# Fitting a nanobody to the surface of RsfS

How can a binder cover exposed aromatic and aliphatic side chains while also accommodating the charged groups among them? That was the problem at this site on the bacterial ribosomal silencing factor RsfS, where phenylalanine, tyrosine, tryptophan and leucine shared a surface with aspartate, glutamate and arginine. All structures and binding effects described here were computed, not measured.

Target sequence: MRGERLAKKIALIANEKKAHDILVLDLRGLTSFTDYFVICSGMSDRQVEAIVNAISTELKERGCPPLGKEGEESGHWVLVDYGDVVAHVFHYEEREFYHLERLWVDAKRVEVEEISAIEKAS

Starting nanobody: DVQLVESGGGLVQAGGSLRLSCAASGFTFSDYIMYWGRQAPGKGREWVSGITDRPGNAAYASSVKGRFTISRDNAKNTLYLQMNNLKPEDTALYYCAKASSVLGGAPAYWGQGTQVTVSS

Predicted structure:
Amino acid sequence: MRGERLAKKIALIANEKKAHDILVLDLRGLTSFTDYFVICSGMSDRQVEAIVNAISTELKERGCPPLGKEGEESGHWVLVDYGDVVAHVFHYEEREFYHLERLWVDAKRVEVEEISAIEKAS
Amino acid sequence: DVQLVESGGGLVQAGGSLRLSCAASGFTFSDYIMYWGRQAPGKGREWVSGITDRPGNAAYASSVKGRFTISRDNAKNTLYLQMNNLKPEDTALYYCAKASSVLGGAPAYWGQGTQVTVSS
């Protein structure tokens, strides 16, 4: 599992763990280092850890272990590298503080229908 | 291997300006998001600003937005912070940092810092 399909799967796993402000960015043509970001927030350090562990465990069970992880000890900003997809899991205060997606304003937003439908209904 | 050297700090009156520089070596500077952070006496380190490898894409902490401008010169491997309308609460040791990854990771590999002191 790779590319947009992997990015969408990561977003869905994060959504199952009640992550907030889930965003999938298509970075193809903007950088050579990865193809997609998945950005989301947890409301506590423990929720951030739960989201990261769910992503890692479920994808490993599907033969998709991460290439690396960073920031797990603090739980404030955790990066999970899958090569062509990078997951960014923030504590919500750090998400609002850094505004990471503003650094990539030119990136195309990838719609994940299951998440978009829920957000519109709320 | 990674080296970040900050300079340009000093003592300045409230309302004044300073320009900080950060000389980078030991990595491909142009590939990385770069950050400025600061640490005031008795407080933890605070993120101030970040900039992508495209100089027009920057973000700022709310406390400095509109007063500080981050920029970079990739040809000189140098990061800058222009600080205008300085306030006593801006007094801090200012650090530059390289993102932990070209992929936009958290600030890592901090420099030694340059002191900024703003007198009232």

Numbering runs sequentially along each chain, with no antibody scheme. At the start, the binder's CDR2 loop lay against target Leu103, its framework Trp47 met target Phe97 and Tyr98, and its CDR3 reached target residues including Phe33, Glu70 and Tyr98. A script chose the edits, and each mutant was compared with the baseline, the best design up to that point.

## D53E/N57G/V102R

In the binder's CDR2, Asp53 had no stable partner and Asn57 rested on target Leu103. In its CDR3, Val102 touched target Phe33. With all three replaced, the modelled interaction got stronger, and this mutant became the baseline.

Glu53 hydrogen-bonded to target Thr31 and lay against Phe33, which the binder's new Arg102 also touched, while Gly57 only grazed target Leu103. Binder Trp47 gained contact with target His99. The target's own Arg102 now met binder Ala59 and was no longer near the like charge of binder Lys65. Glutamate's longer reach may have helped, but this mutant could not apportion the credit.

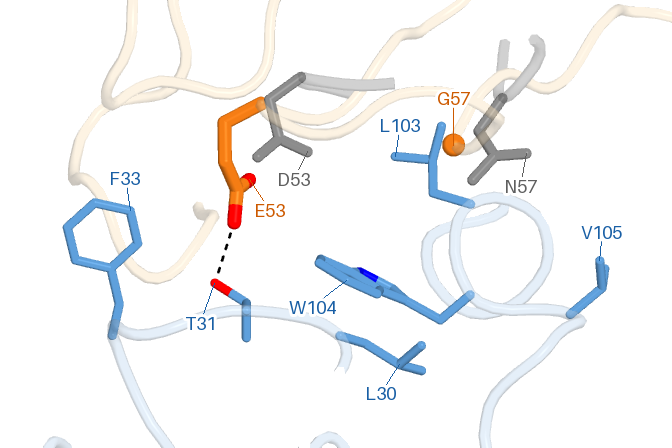
D53E and N57G, with old side chains in gray, new in orange, and target residues including Thr31, Phe33 and Leu103 in blue. Only one of the repeated predictions is pictured each time, with dashes for its possible hydrogen bonds; only those that persist from model to model count as bonds in the text.

## R54E

Binder Arg54 formed a salt bridge with target Asp106, lay against Leu30 and Trp104, and hydrogen-bonded to the Leu30 backbone. Reversing its charge was predicted to impair binding. Glu54 found no lasting partner, and binder Glu53 lost its bond to target Thr31. A carboxylate was probably unwelcome so near the target's aspartate.

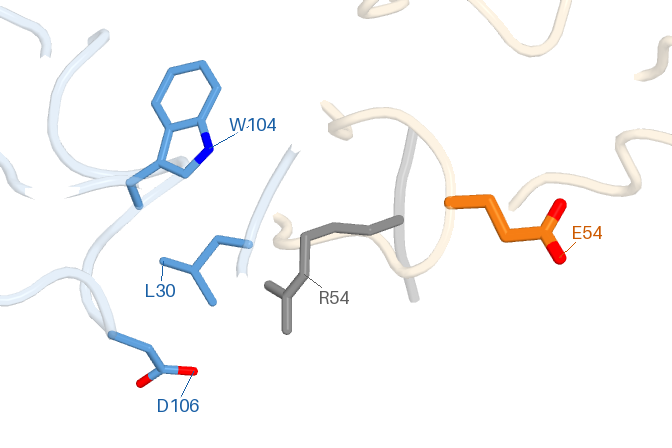
R54E beside target Leu30, Trp104 and Asp106.

## G50F

Gly50, in the binder's CDR2, made only glancing contact with target Leu103. With phenylalanine there, the modelled interaction became far weaker. The complex could not be placed reliably, so there were no new contacts to interpret. One possibility is that the ring had no room.

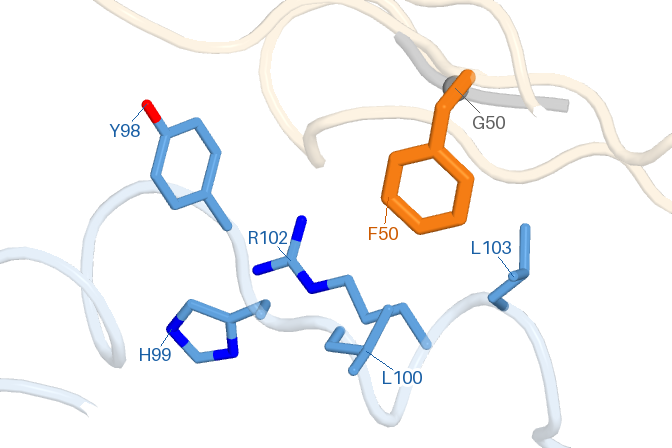
G50F with target Tyr98, His99, Leu100, Arg102 and Leu103.

## A108D

Binder Ala108, in CDR3, had no consistent contact with the target. Aspartate in its place was predicted to boost binding, and the edit was carried forward. Asp108 had no steady partner either, and binder Ala106 lost contact with target Trp77. The contacts did not explain the gain.

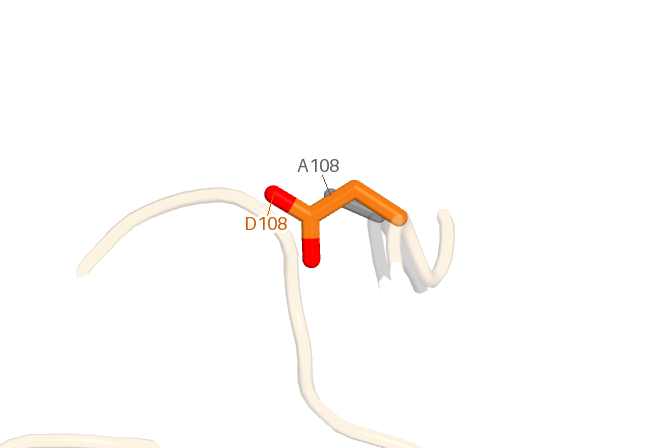
A108D, with no target residue near enough to be drawn.

## G50D

This edit put an acidic side chain on binder Gly50, which lay just within reach of target Leu103. It was predicted to diminish binding greatly, and no trustworthy arrangement of the complex emerged. Since an aromatic ring and a small acid both fared badly, the position may have had little space for any side chain.

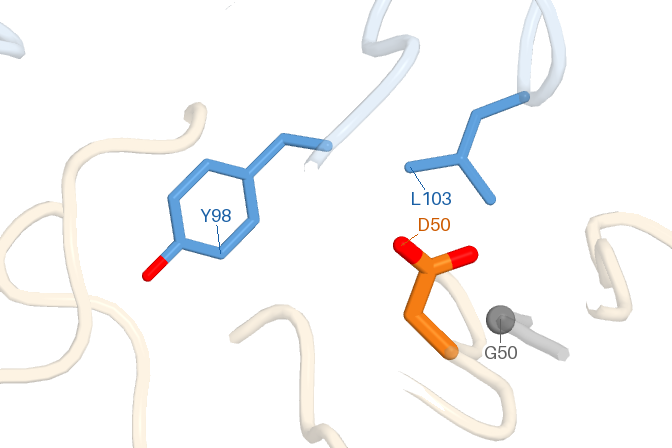
G50D near target Tyr98 and Leu103.

## R102L

The binder's Arg102, which leaned on target Phe33, was exchanged for leucine. The modelled interaction weakened. Leucine still touched the ring, so no lost contact accounted for the result. Arginine may have offered a cation–π attraction, or suited a partly exposed position better.

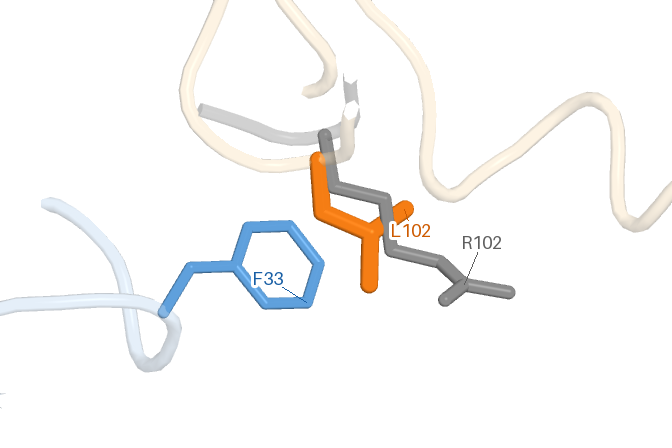
R102L next to target Phe33.

## L103S

The binder's Leu103 nestled among target Phe33, Thr34, Leu79, Asp81 and Val86, with a backbone hydrogen bond to His88. Serine here was predicted to impair binding. It kept that bond and the Val86 contact and picked up target Phe37, but lost the rest. The small polar side chain probably left a largely hydrophobic hollow underfilled.

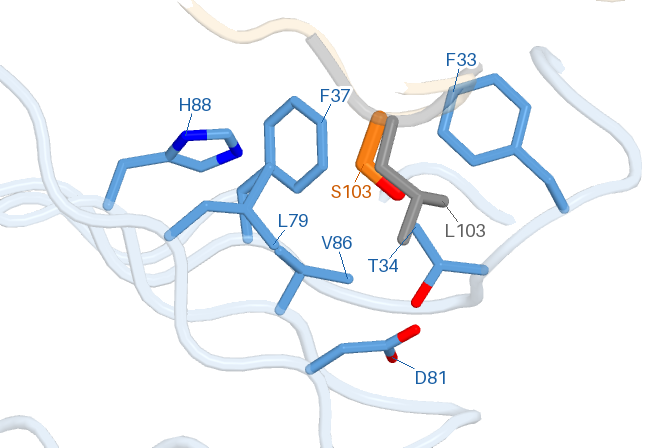
L103S among target Phe33, Thr34, Phe37, Leu79, Asp81, Val86 and His88.

## E53I

Isoleucine replaced binder Glu53, which had hydrogen-bonded to target Thr31 and touched Phe33. The result was a much weaker modelled interaction. Ile53 retained the ring contact but could not supply the side-chain bond. Backbone-mediated hydrogen bonds also disappeared between binder Arg54 and target Leu103, and between binder Tyr60 and target Arg102. This suggested that the glutamate helped seat the surrounding stretch of the binder.

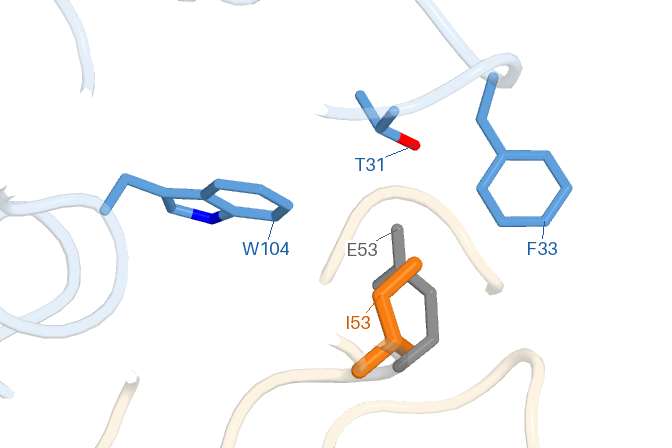
E53I with target Thr31, Phe33 and Trp104.

## G57L

Binder Gly57 only brushed target Leu103. Giving it a leucine side chain was predicted to diminish binding. Leu57 made faint contacts with target Leu103, Trp104 and Asp106, while binder Arg54 lost its hydrogen bond, packing and salt bridge with those same residues. The leucine seemed to displace the arginine without doing its job.

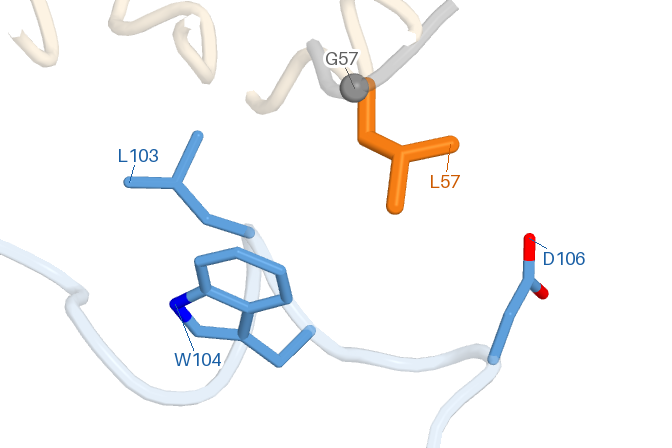
G57L beside target Leu103, Trp104 and Asp106.

## R54E/G57N/R102V

This mutant reversed the charge of binder Arg54, which engaged target Leu30, Leu103, Trp104 and Asp106. It also restored the starting residues at binder Gly57, near target Leu103, and binder Arg102, on target Phe33. Together, the edits were predicted to impair binding severely.

Glu54 kept only target Leu30, Asn57 skimmed the arginine's other former partners, and Val102 stayed on target Phe33. Binder Ala106 regained target Trp77. Losing the salt bridge probably contributed, although the three effects could not be separated.

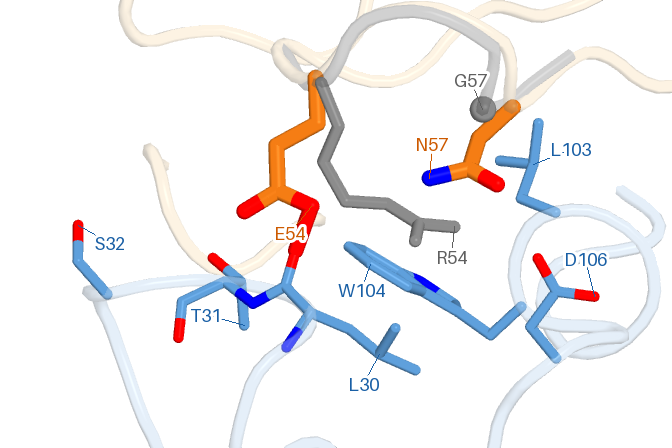
R54E and G57N with target residues including Leu30, Leu103, Trp104 and Asp106.

## P107K

Pro107, in the binder's CDR3, sat against target Tyr98. When it became lysine, the modelled interaction got weaker. Lys107 left the tyrosine and only just reached target Glu73, although binder Ala106 gained contacts with target Trp77 and Tyr98. A loose approach to an acid was apparently poor compensation for proline's packing against the ring.

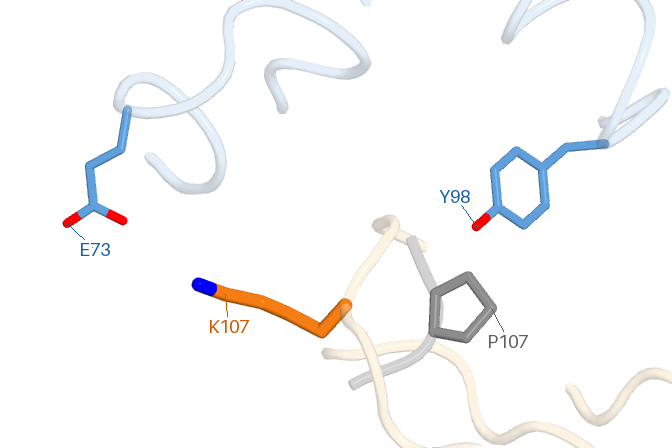
P107K with target Glu73 and Tyr98.

## T52W

Binder Thr52, in CDR2, lay against target Leu103 and Trp104. Tryptophan at this position was predicted to diminish binding sharply. No dependable structure of the complex was obtained, leaving the cause uncertain. Hydrophobic neighbours can suit an indole, but threonine may already have filled the available space.

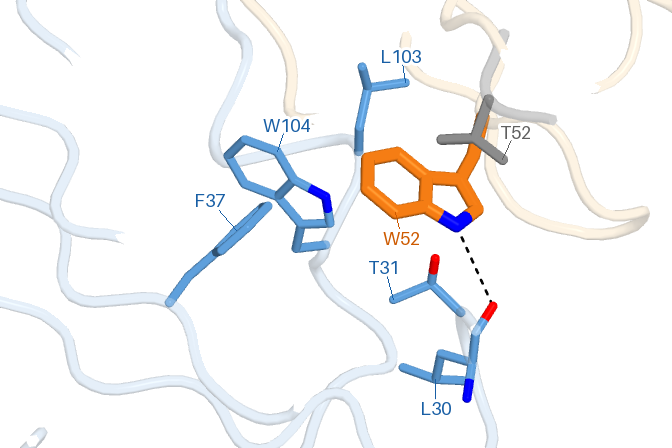
T52W amid target Leu30, Thr31, Phe37, Leu103 and Trp104.

## P107M

Here binder Pro107, resting on target Tyr98, became methionine. The edit was predicted to improve binding and joined the baseline.

Met107 touched both Phe97 and Tyr98 of the target and made a backbone hydrogen bond to Tyr98. Binder Ala106 also reached that tyrosine, while binder Leu103 lost its bond to target His88. A flexible nonpolar chain probably suited the aromatic pair better than proline or charged lysine did. Removing proline also freed a backbone NH, though lysine had shown that this alone was not enough.

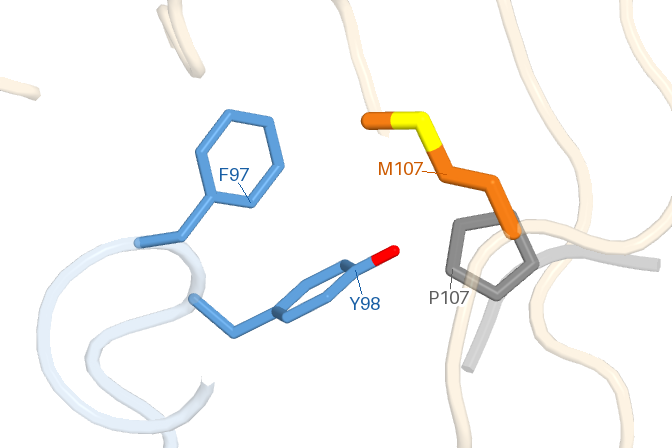
P107M beside target Phe97 and Tyr98.

## G57W

Binder Gly57, still in marginal contact with target Leu103, was changed to tryptophan. The modelled interaction grew far weaker. Trp57 settled against target Leu30 and Asp106, but binder Arg54 lost its hold on target Leu103, Trp104 and Asp106. The indole's new contacts appeared to come at the expense of more valuable ones.

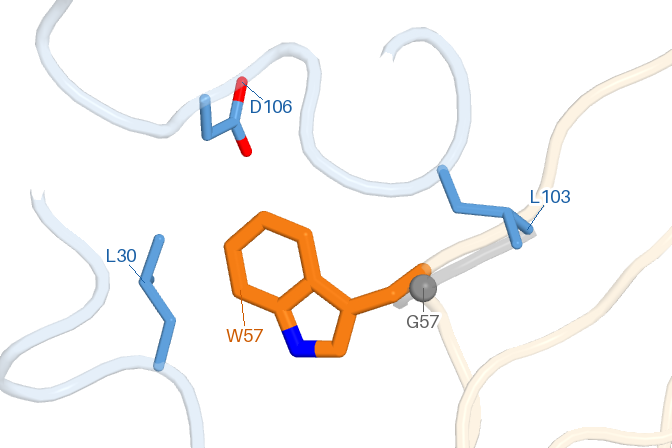
G57W near target Leu30, Leu103 and Asp106.

## G57N

This edit alone returned binder Gly57, at the edge of target Leu103, to the original asparagine. It was predicted to impair binding. Asn57 lightly touched target Leu30, Leu103, Trp104 and Asp106. Binder Arg54 gave up the last three of these and bonded to the backbone of target Gly29 instead.

The reversion isolated a benefit of glycine in this baseline, most likely room for the arginine. Asn57 had coexisted with the salt bridge in the starting design, however, so the conflict seemed to depend on context.

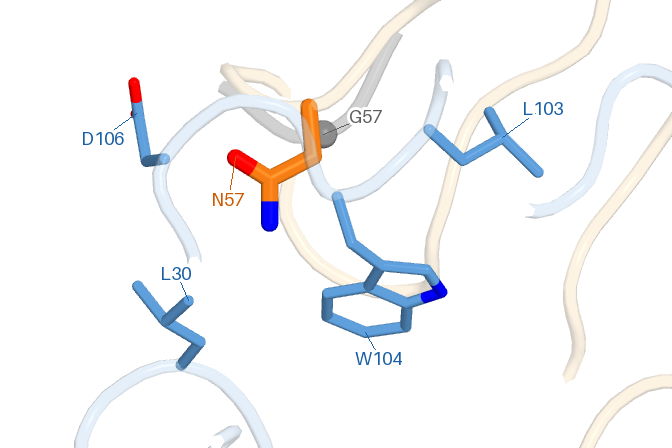
G57N with target Leu30, Leu103, Trp104 and Asp106.

## R54E/A106K/M107I

Before these edits, binder Arg54 engaged target Leu30, Leu103, Trp104 and Asp106, binder Ala106 touched target Tyr98, and binder Met107 spanned target Phe97 and Tyr98. Changing all three made the modelled interaction much weaker.

Glu54 touched only target Thr31. Lys106 and Ile107 both stayed on target Tyr98, and Ile107 kept the backbone bond, but it missed Phe97. Binder Trp47 also lost target Tyr98. The missing salt bridge and poorer aromatic coverage may both have mattered, and no single edit could be assigned the whole loss.

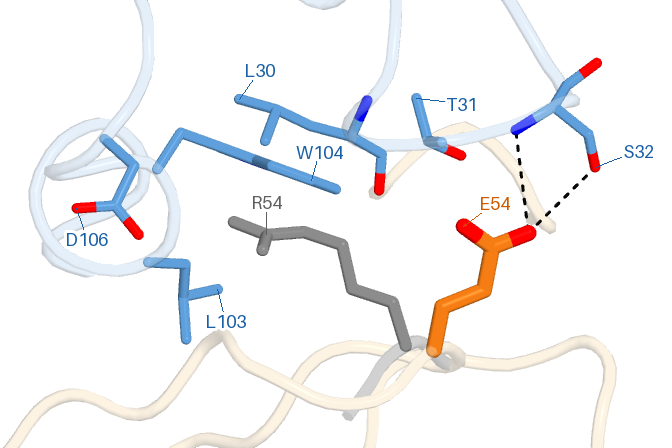
R54E among target residues including Leu30, Thr31, Trp104 and Asp106.

## What this target wants from a binder

The best design overall carried D53E/N57G/V102R/P107M/A108D. Its modelled interaction was far stronger than that of the starting nanobody, with moderate confidence in the predicted interface.

Final sequence: DVQLVESGGGLVQAGGSLRLSCAASGFTFSDYIMYWGRQAPGKGREWVSGITERPGGAAYASSVKGRFTISRDNAKNTLYLQMNNLKPEDTALYYCAKASSRLGGAMDYWGQGTQVTVSS

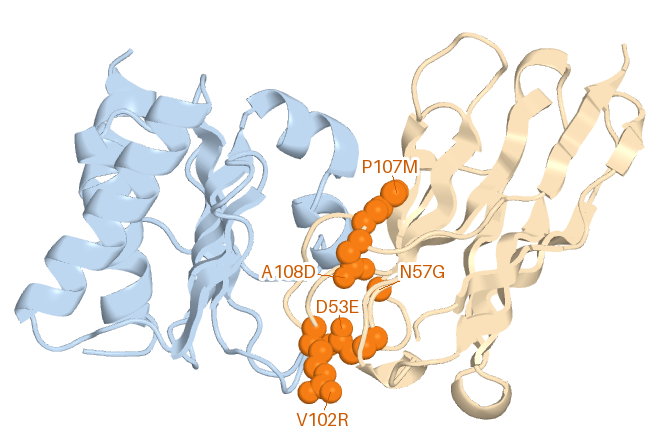
The final complex, with the target in pale blue, the binder in pale orange, and side chains that differ from the start as orange spheres.

In the binder's CDR2, the predictions favored long charged side chains that could both pack and bond: glutamate at 53 for target Thr31 and Phe33, and arginine at 54 for target Asp106 and its surroundings. Nearby they favored small residues, with glycine at 50 and 57 and threonine at 52.

In CDR3, they favored arginine at 102 against target Phe33, leucine at 103 against target Phe33, Asp81 and Val86, and methionine at 107 across target Phe97 and Tyr98, a pair also covered by binder Trp47. Aspartate at binder position 108 was preferred for no evident structural reason.

The predictions argued against an acid at binder position 54, a purely hydrophobic replacement at 53 or 102, serine at 103 and lysine at 107. They also disfavored added bulk at 50, 52 or 57, where leaving room appeared to be worth more than reaching for another contact.